# Antibody edits against a Flavobacterium histidine kinase

The target is a Flavobacterium histidine kinase, possibly a single domain of it: MTNLTIFYTDDDEDDLSFFEDAVESLPEKIQLKTYNGGDKLLVAIYNPPPTPHVVFLDLNMPGKNGFDVLTELRNSEKKDIPVIIFSTSNEPGIIEKCRLLGANLFITKPVLMKDIVKSIEHALRINWKEFVPDTKNFVYKS

The starting antibody Fv, numbered sequentially along each chain, is: VH: QVQLQESGAEVMKPGASVKISCKATGYDILLHSMEWMKQRPGGGLEYIGEIDPFDGSTYYNEKFKGKATFTADTSSNTAYMQLSSLTSEDSAVYYCARGGFSLKYWGQGTTLTVSS VL: DIELTQSPATLSVTPGDSVSLSCRASQSIEGNLHWYQQKSHEPPRLLIKYAKTRESGIPSRFSGSGSGTDFTLSINSVETEDFGMYFCGQSSGYQMTFGGGTKLEIK

A model of the two together, with the target as the first chain:
């Protein structure tokens, strides 16, 4: 419990760097692994250690996108890993597709560092074993 | 439980067009992309491209641009690939597969013979 | 495009033999390599995903290894149902590509 592991995948190097800074500002001891493509994330998940406590997943990546990653995870022996969609999109159709594909939470990417920190703190407080996504609790805005 | 059923074998003349269907059961095609592959006799698999039925977006391998056109009909849970201006080089087995990084669910294949 | 080169093109073996099939990528694909089996008149069947992970329902005599550019599919004690074509496929980057295949045939 003292060593929480977060995986974060995003093709935007600036977003990866921002997220790293947000994690460093947290009081918890967190092992953060960042990946600049869904292919790299999946290799890491299939080759533990480490095993993520939670995955933050961007939707918009070239080639195989975040929907493809989510599909792969949910059709595998790793199907219970919590997945948070971390995306600039706020389109209701995209949000619903993520929920139906089995994402646990949808977070619209904040623009401010303080709000990214709040989003990560929110995710860390969730008891994923007891959390059941529904239309009321699926979307988080900081 | 997920199954992909392709349309039956086709024999076509050079210059014609053909439309191959891929009907999904066990899931809603809105949720997953559909991939298409070509396999010549005794040969390896070639990736043609994909369609995301959610928004209709497509990606085509450059080799098949202008040759293949993807569509989807979400109301019938069916994806389609049209091949135009057929030549003997188009004679092959064509597969649909549900999208992903590793391809678990494949159609049974559609054999196309282009006979001059 | 990332090219996958499979070798050998054909392996002729007797049931009970153990074999290794090679797939080499033209550039690093890390672990994004998948193995498929294809029997006559059938679609490909996913055997191994991400170089090493056996798909559900695949017998334990199949195993995969490798990373980067060099990958191996191993079949320990080949059974008569194992004869057919074997393809590697990669999912790194934008476009999927496949190897030319290895035919495993009875001697």
């Amino acid at each position: 419990m003292t060593n929480l592991t977060i995986f974060y995948t995003d093709d935007d190097e600036d977003d990866l760097s921002f997220f790293e800074d947000a994690v460093e500002s947290l009081p918890e001891k967190i092992q953060l692994k960042t990946y600049n493509g869904g292919d790299k994330l999946l290799v890491a998940i299939y080759n533990p250690p480490p095993t993520p406590h939670v995955v933050f997943l961007d939707l918009n990546m070239p080639g195989k996108n975040g929907f493809d990653v989510l599909t792969e995870l949910r059709n595998s022996e790793k199907k219970d890993i919590p997945v948070i969609i971390f995306s600039t999109s706020n389109e209701p159709g995209i949000i619903e597709k993520c929920r139906l594909l089995g994402a646990n939470l949808f977070i619209t990417k904040p623009v401010l560092m303080k709000d990214i920190v709040k989003s990560i703190e929110h995710a860390l407080r969730i008891n994923w074993k007891e959390f059941v996504p529904d239309t009321k609790n699926f979307v988080y805005k900081s | 439980q997920v199954q992909l059923q392709e349309s039956g074998a086709e024999v076509m003349k050079p210059g014609a067009s053909v439309k191959i269907s891929c009907k999904a059961t066990g899931y809603d095609i809105l949720l997953h992309s559909m991939e298409w592959m070509k396999q010549r006799p005794g040969g390896g698999l070639e990736y043609i491209g994909e369609i995301d039925p959610f928004d209709g977006s497509t990606y085509y391998n450059e080799k098949f641009k202008g040759k293949a056109t993807f569509t989807a009909d979400t109301s019938s849970n069916t994806a389609y690939m049209q091949l135009s201006s057929l030549t003997s080089e188009d004679s092959a087995v064509y597969y649909c597969a549900r999208g992903g990084f590793s391809l678990k669910y494949w159609g049974q294949g559609t054999t196309l013979t282009v006979s001059s | 495009d990332i090219e996958l080169t499979q070798s050998p093109a054909t392996l002729s073996v007797t049931p009970g033999d153990s074999v290794s099939l090679s797939c080499r990528a033209s550039q690093s694909i890390e672990g994004n390599l998948h193995w498929y089996q294809q029997k006559s008149h059938e679609p490909p069947r996913l055997l191994i995903k991400y170089a090493k992970t056996r798909e559900s329902g695949i017998p334990s005599r199949f195993s995969g290894s490798g990373s980067g550019t060099d990958f191996t599919l191993s079949i320990n004690s080949v059974e008569t149902e194992d004869f057919g074509m074997y393809f590697c496929g990669q999912s790194s980057g934008y476009q999927m590509t496949f190897g030319g295949g290895t035919k495993l045939e009875i001697k």

All structures and binding effects here, however plausible, are computed rather than measured.

## CDR-L1, CDR-H1 and CDR-H3

In terms of predicted binding, light-chain E30D is neither a gain nor a loss against the starting design, our reference. Glu and Asp alike only graze the target's Lys40, and light-chain Asn32 slips off the target's Asp39 at no apparent cost. The reference keeps Glu30.

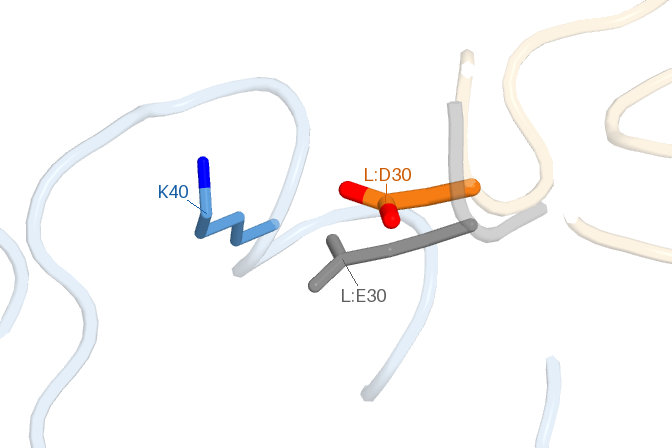
Light-chain E30D near Lys40, with the old side chain gray, the new one orange and target residues blue. The close-ups each come from a single predicted structure, whose polar contacts are dashed; the description keeps to bonds found in a majority of the models.

According to the prediction, the heavy-chain L31K mutant binds far worse than the reference. Leu31, in CDR-H1, rests against the target's Lys97 and Leu100. Lysine gives no reliable pose, perhaps because it brings positive charge to a greasy patch beside another lysine.

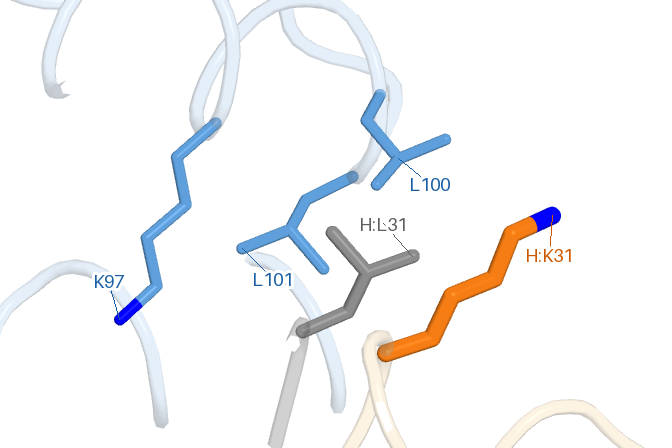
Heavy-chain L31K with the target's Lys97, Leu100 and Leu101.

The heavy-chain S102R mutant is expected to bind less tightly. Ser102, in CDR-H3, hydrogen-bonds to the target's Glu72, whereas arginine forms a salt bridge there and reaches the target's Asn75 backbone. However, light-chain Lys49 trades the target's Glu72 for Glu77, and heavy-chain His32 loses its hydrogen bond to the target's Thr71. The long side chain probably disrupts more than it adds.

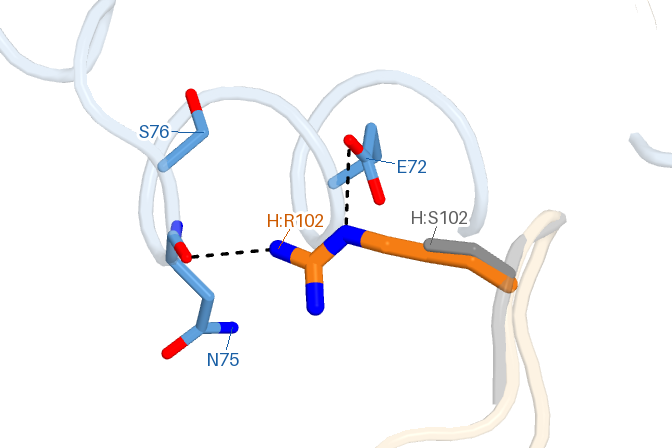
Heavy-chain S102R with the target's Glu72, Asn75 and Ser76.

Modelled with the target, heavy-chain L31T looks like a much weaker binder. It has no dependable pose either, so charge cannot be the whole story at this position. Threonine is likely too short and polar to cover the target's Lys97 and Leu100.

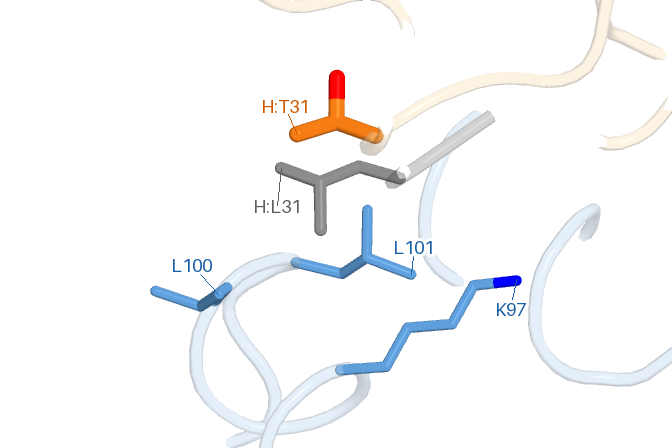
Heavy-chain L31T with the target's Lys97, Leu100 and Leu101.

For light-chain N32K, predicted binding goes down. Asn32, in CDR-L1, lies against the target's Asp39, and lysine adds a salt bridge to that contact. But heavy-chain Phe101 comes off the target's Gly38, suggesting that the extra bulk disturbs neighboring packing.

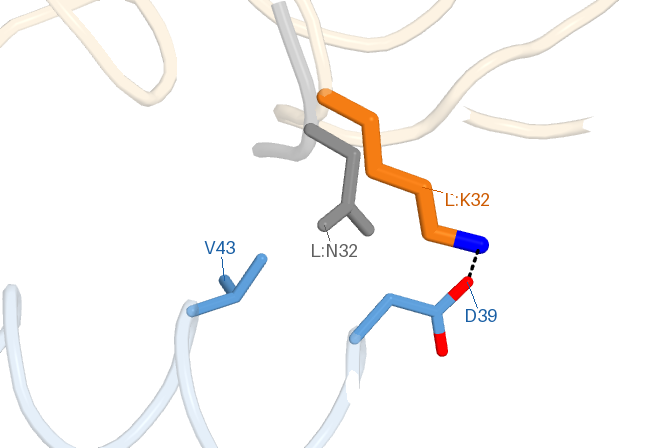
Light-chain N32K with the target's Asp39 and Val43.

## CDR-H2 and CDR-L2

Heavy-chain D52N is a step backward in predicted binding. Asp52 forms a salt bridge with the target's Lys97, while the similarly sized asparagine only brushes Lys97 and Asn65, so the charge seems to matter. Light-chain Lys49 also loses its bridge to the target's Glu72, although heavy-chain Phe101 gains contact there.

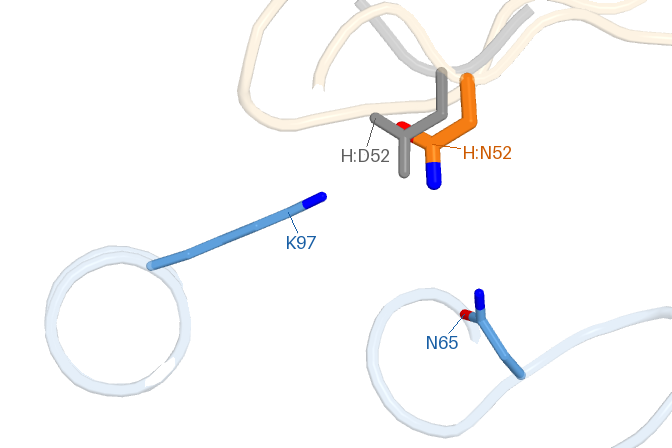
Heavy-chain D52N with the target's Asn65 and Lys97.

The prediction has light-chain Y50N binding far worse than the reference. The Tyr50 ring lies across the target's Leu42, Tyr46 and Glu72. Asparagine presumably cannot cover that broad helical surface, and the complex has no trustworthy pose.

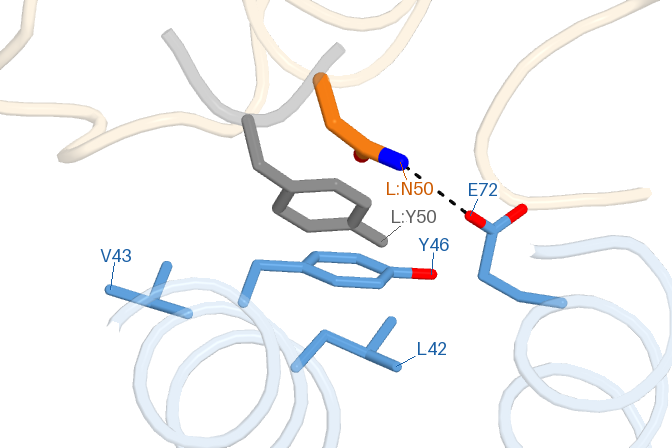
Light-chain Y50N with the target's Leu42, Val43, Tyr46 and Glu72.

## CDR-H3 and its surroundings

Heavy-chain S102T is expected to bind more tightly than the reference. Threonine keeps serine's hydrogen bond to the target's Glu72, and light-chain Asn32 eases off the target's Asp39. The contacts don't explain the gain, though the added methyl may steady the loop. This mutant becomes the reference.

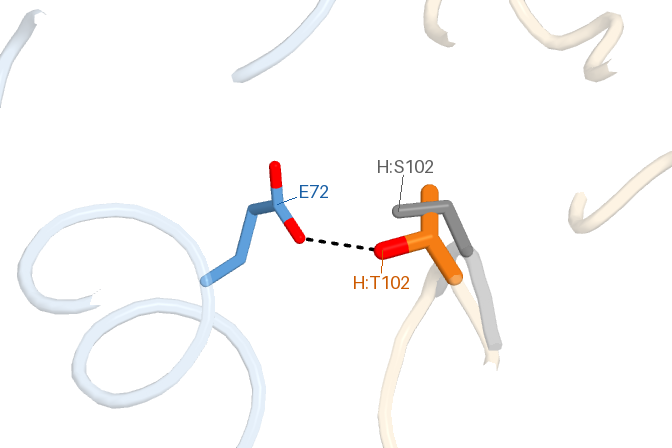
Heavy-chain S102T with the target's Glu72.

In the modelled complex, heavy-chain F101L appears to bind much more weakly. Phe101 nestles among the target's Gly38, Asp39, Leu42, Lys64, Asp68 and Val69. Leucine no longer reaches Gly38 or Asp39, which suggests that the site needs the ring's size as well as its hydrophobicity.

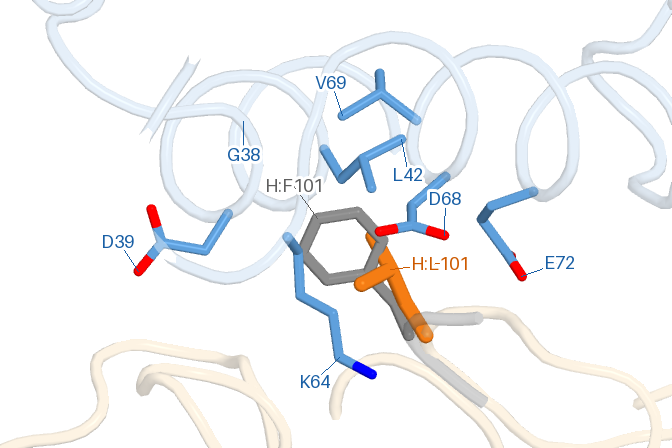
Heavy-chain F101L with the target's Gly38, Asp39, Leu42, Lys64, Asp68 and Val69.

With heavy-chain L31I and F101L together, predicted binding drops sharply. No convincing pose remains to show whether either site keeps its packing. F101L alone still has a pose, hinting that isoleucine's shape fits poorly by the target's Lys97 and Leu100, but L31I is not tested separately.

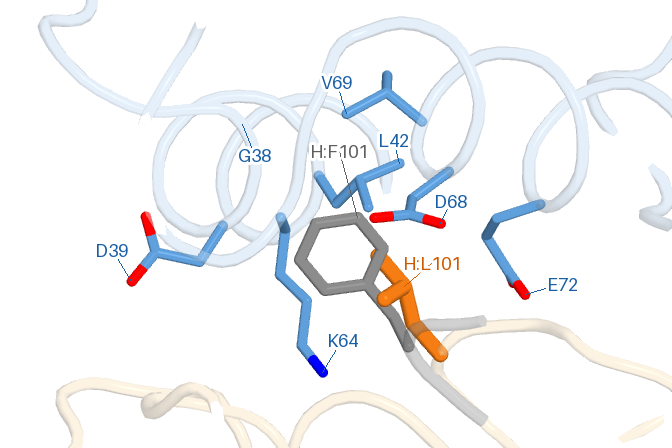
Heavy-chain F101L from the double mutant, with the target's Gly38, Asp39, Leu42, Lys64, Asp68 and Val69.

## The light-chain framework and loops

For predicted binding, the light-chain framework edit K49F is a step back from the reference. Both side chains lean on the target's Tyr46, but only lysine can form the salt bridge with its Glu72. Extra packing of heavy-chain Thr102 on that glutamate apparently fails to compensate.

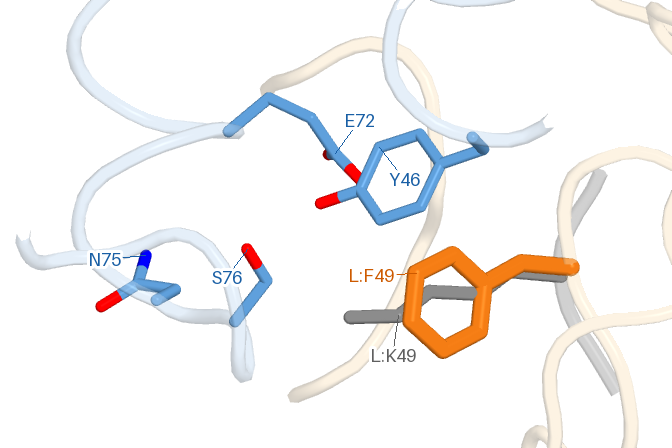
Light-chain K49F with the target's Tyr46, Glu72, Asn75 and Ser76.

According to the prediction, light-chain N32A binds about as well as the reference. Asn32 now only skims the target's Asp39 and Val43, whereas alanine sits against Asp39, and light-chain Tyr50 and Ser91 gain hydrogen bonds to that aspartate. Light-chain Glu30 also meets the target's Lys40, but Tyr50 leaves the target's Glu72, possibly cancelling the gains. The edit is not kept here.

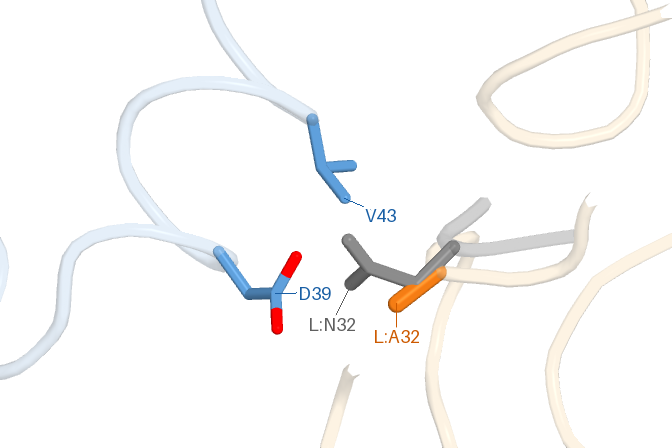
Light-chain N32A with the target's Asp39 and Val43.

The mutant combining light-chain T53V and S91A is expected to bind more tightly. In CDR-L2, valine keeps threonine's contact with the target's Tyr46, which light-chain Lys49 now leaves. In CDR-L3, Ser91 grazes the target's Asp39, while alanine grazes its Lys64. Shedding hydroxyls that make no hydrogen bond to the target may help, but neither edit can be credited alone. Both enter the reference.

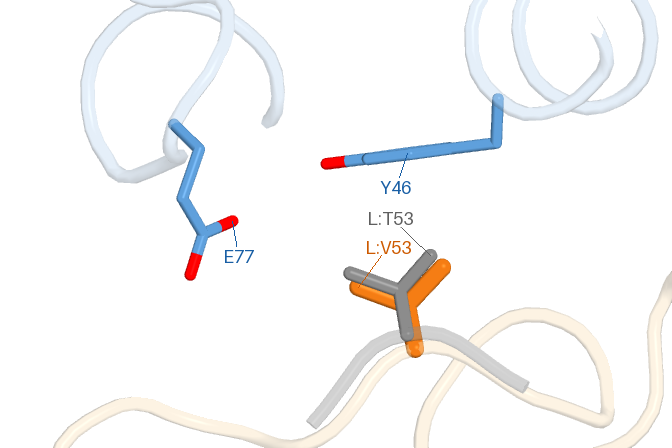
Light-chain T53V from the double mutant, with the target's Tyr46 and Glu77.

Modelled on this new reference, light-chain N32A looks like a stronger binder. Alanine again turns a glancing contact into packing against the target's Asp39, which gains hydrogen bonds from light-chain Tyr50 and Ser92. Light-chain Glu30 loses a salt bridge to the target's Lys40, but this time Tyr50 stays on the target's Glu72. That may be why the same edit fares differently, and it joins the reference.

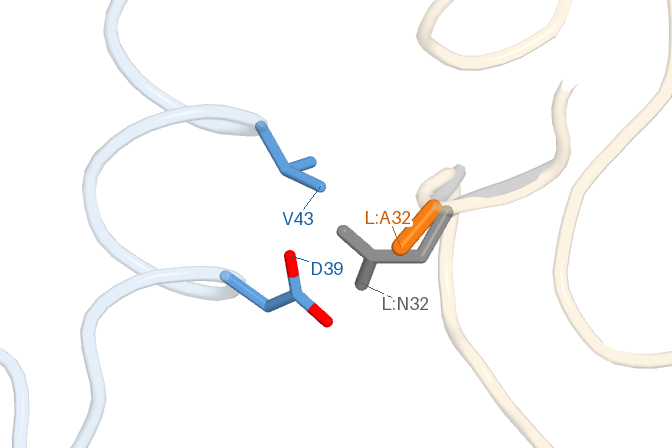
Light-chain N32A, in the T53V/S91A background, with the target's Asp39 and Val43.

## CDR-L3 and CDR-H1

For light-chain Y94I, predicted binding is essentially unchanged. Tyr94, in CDR-L3, rests on the target's loop at Pro62 and Gly63. Isoleucine makes no lasting contact, while light-chain Glu30 settles against the target's Lys40. The reference keeps Tyr94.

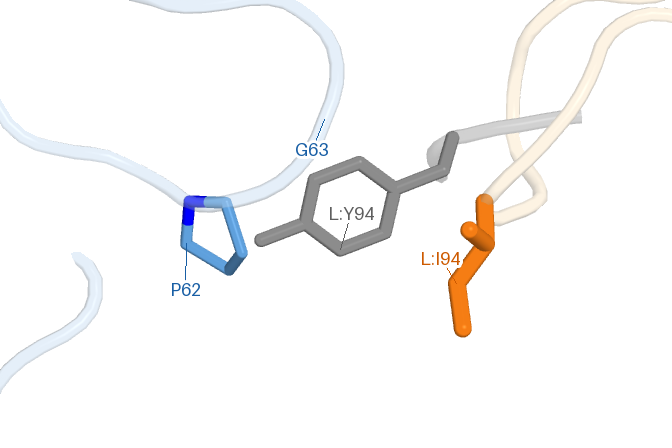
Light-chain Y94I with the target's Pro62 and Gly63.

Light-chain Y94K is neither a gain nor a loss in predicted binding, and is not kept. Lysine also lets go of the target's Pro62 and Gly63, with the same shift at light-chain Glu30. Since greasy and charged replacements are both tolerated, this contact probably contributes little.

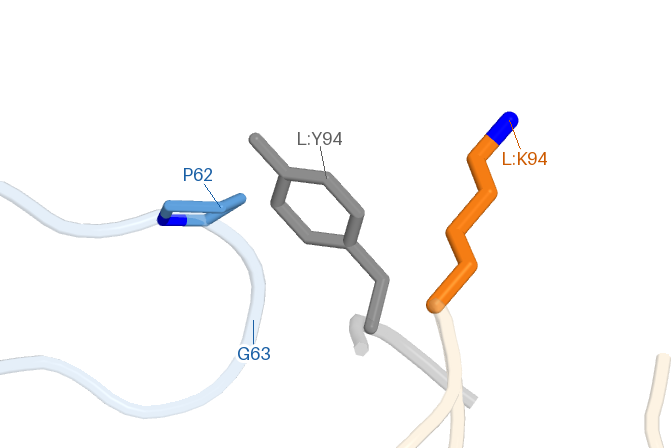
Light-chain Y94K with the target's Pro62 and Gly63.

The prediction has heavy-chain L31K binding far worse than the current reference. Once more there is no reliable pose without leucine against the target's Lys97 and Leu100. The gains elsewhere do not seem to make that patch dispensable.

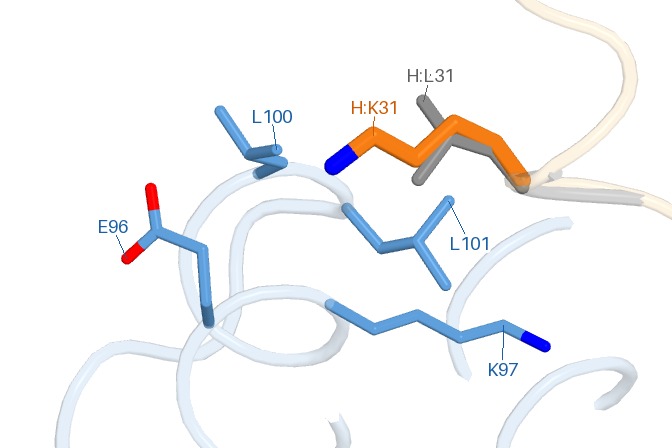
Heavy-chain L31K laid onto the reference's pose, with the target's Glu96, Lys97, Leu100 and Leu101.

## The whole interface

The best design carries heavy-chain S102T and light-chain N32A, T53V and S91A. It has a confidently modelled interface and is predicted to bind far better than the start.

Its sequence is: VH: QVQLQESGAEVMKPGASVKISCKATGYDILLHSMEWMKQRPGGGLEYIGEIDPFDGSTYYNEKFKGKATFTADTSSNTAYMQLSSLTSEDSAVYYCARGGFTLKYWGQGTTLTVSS VL: DIELTQSPATLSVTPGDSVSLSCRASQSIEGALHWYQQKSHEPPRLLIKYAKVRESGIPSRFSGSGSGTDFTLSINSVETEDFGMYFCGQASGYQMTFGGGTKLEIK

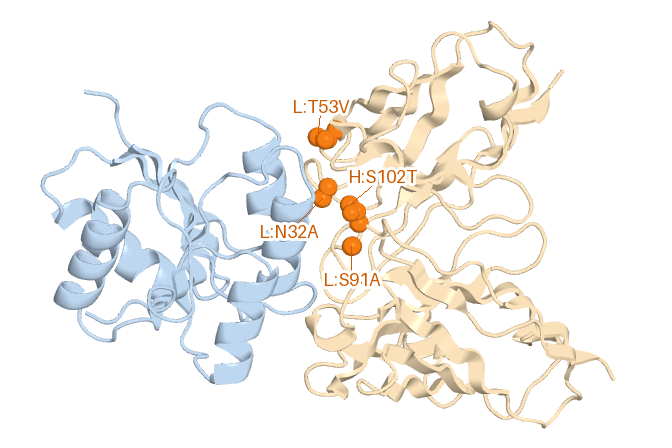
The final complex, with the target pale blue, the binder pale orange and the edited side chains as orange spheres.

The predictions favor keeping heavy-chain Leu31 on the target's Lys97 and Leu100, heavy-chain Phe101 between the target's Asp39 and Val69, and light-chain Tyr50 across the target's Leu42 and Tyr46. These seem to need leucine's shape at the first site and aromatic rings at the other two.

They also favor light-chain Lys49 and the small hydroxyl side chain of heavy-chain Thr102 by the target's Glu72. Heavy-chain Asp52 is preferred to asparagine, although its salt bridge is not seen in the final model. Heavy-chain Glu35 and Glu50 pair with the target's Lys64, and heavy-chain Phe54 covers its Gly93, Ile94 and Lys97, but these go untested.

On the light chain, Ala32 is favored beside the target's Asp39 when Val53 and Ala91 are present, while positions 30 and 94 tolerate the edits tried. The predictions argue against shrinking the hydrophobic anchors, and against long cationic side chains at heavy-chain 102 or light-chain 32, even when they add a salt bridge.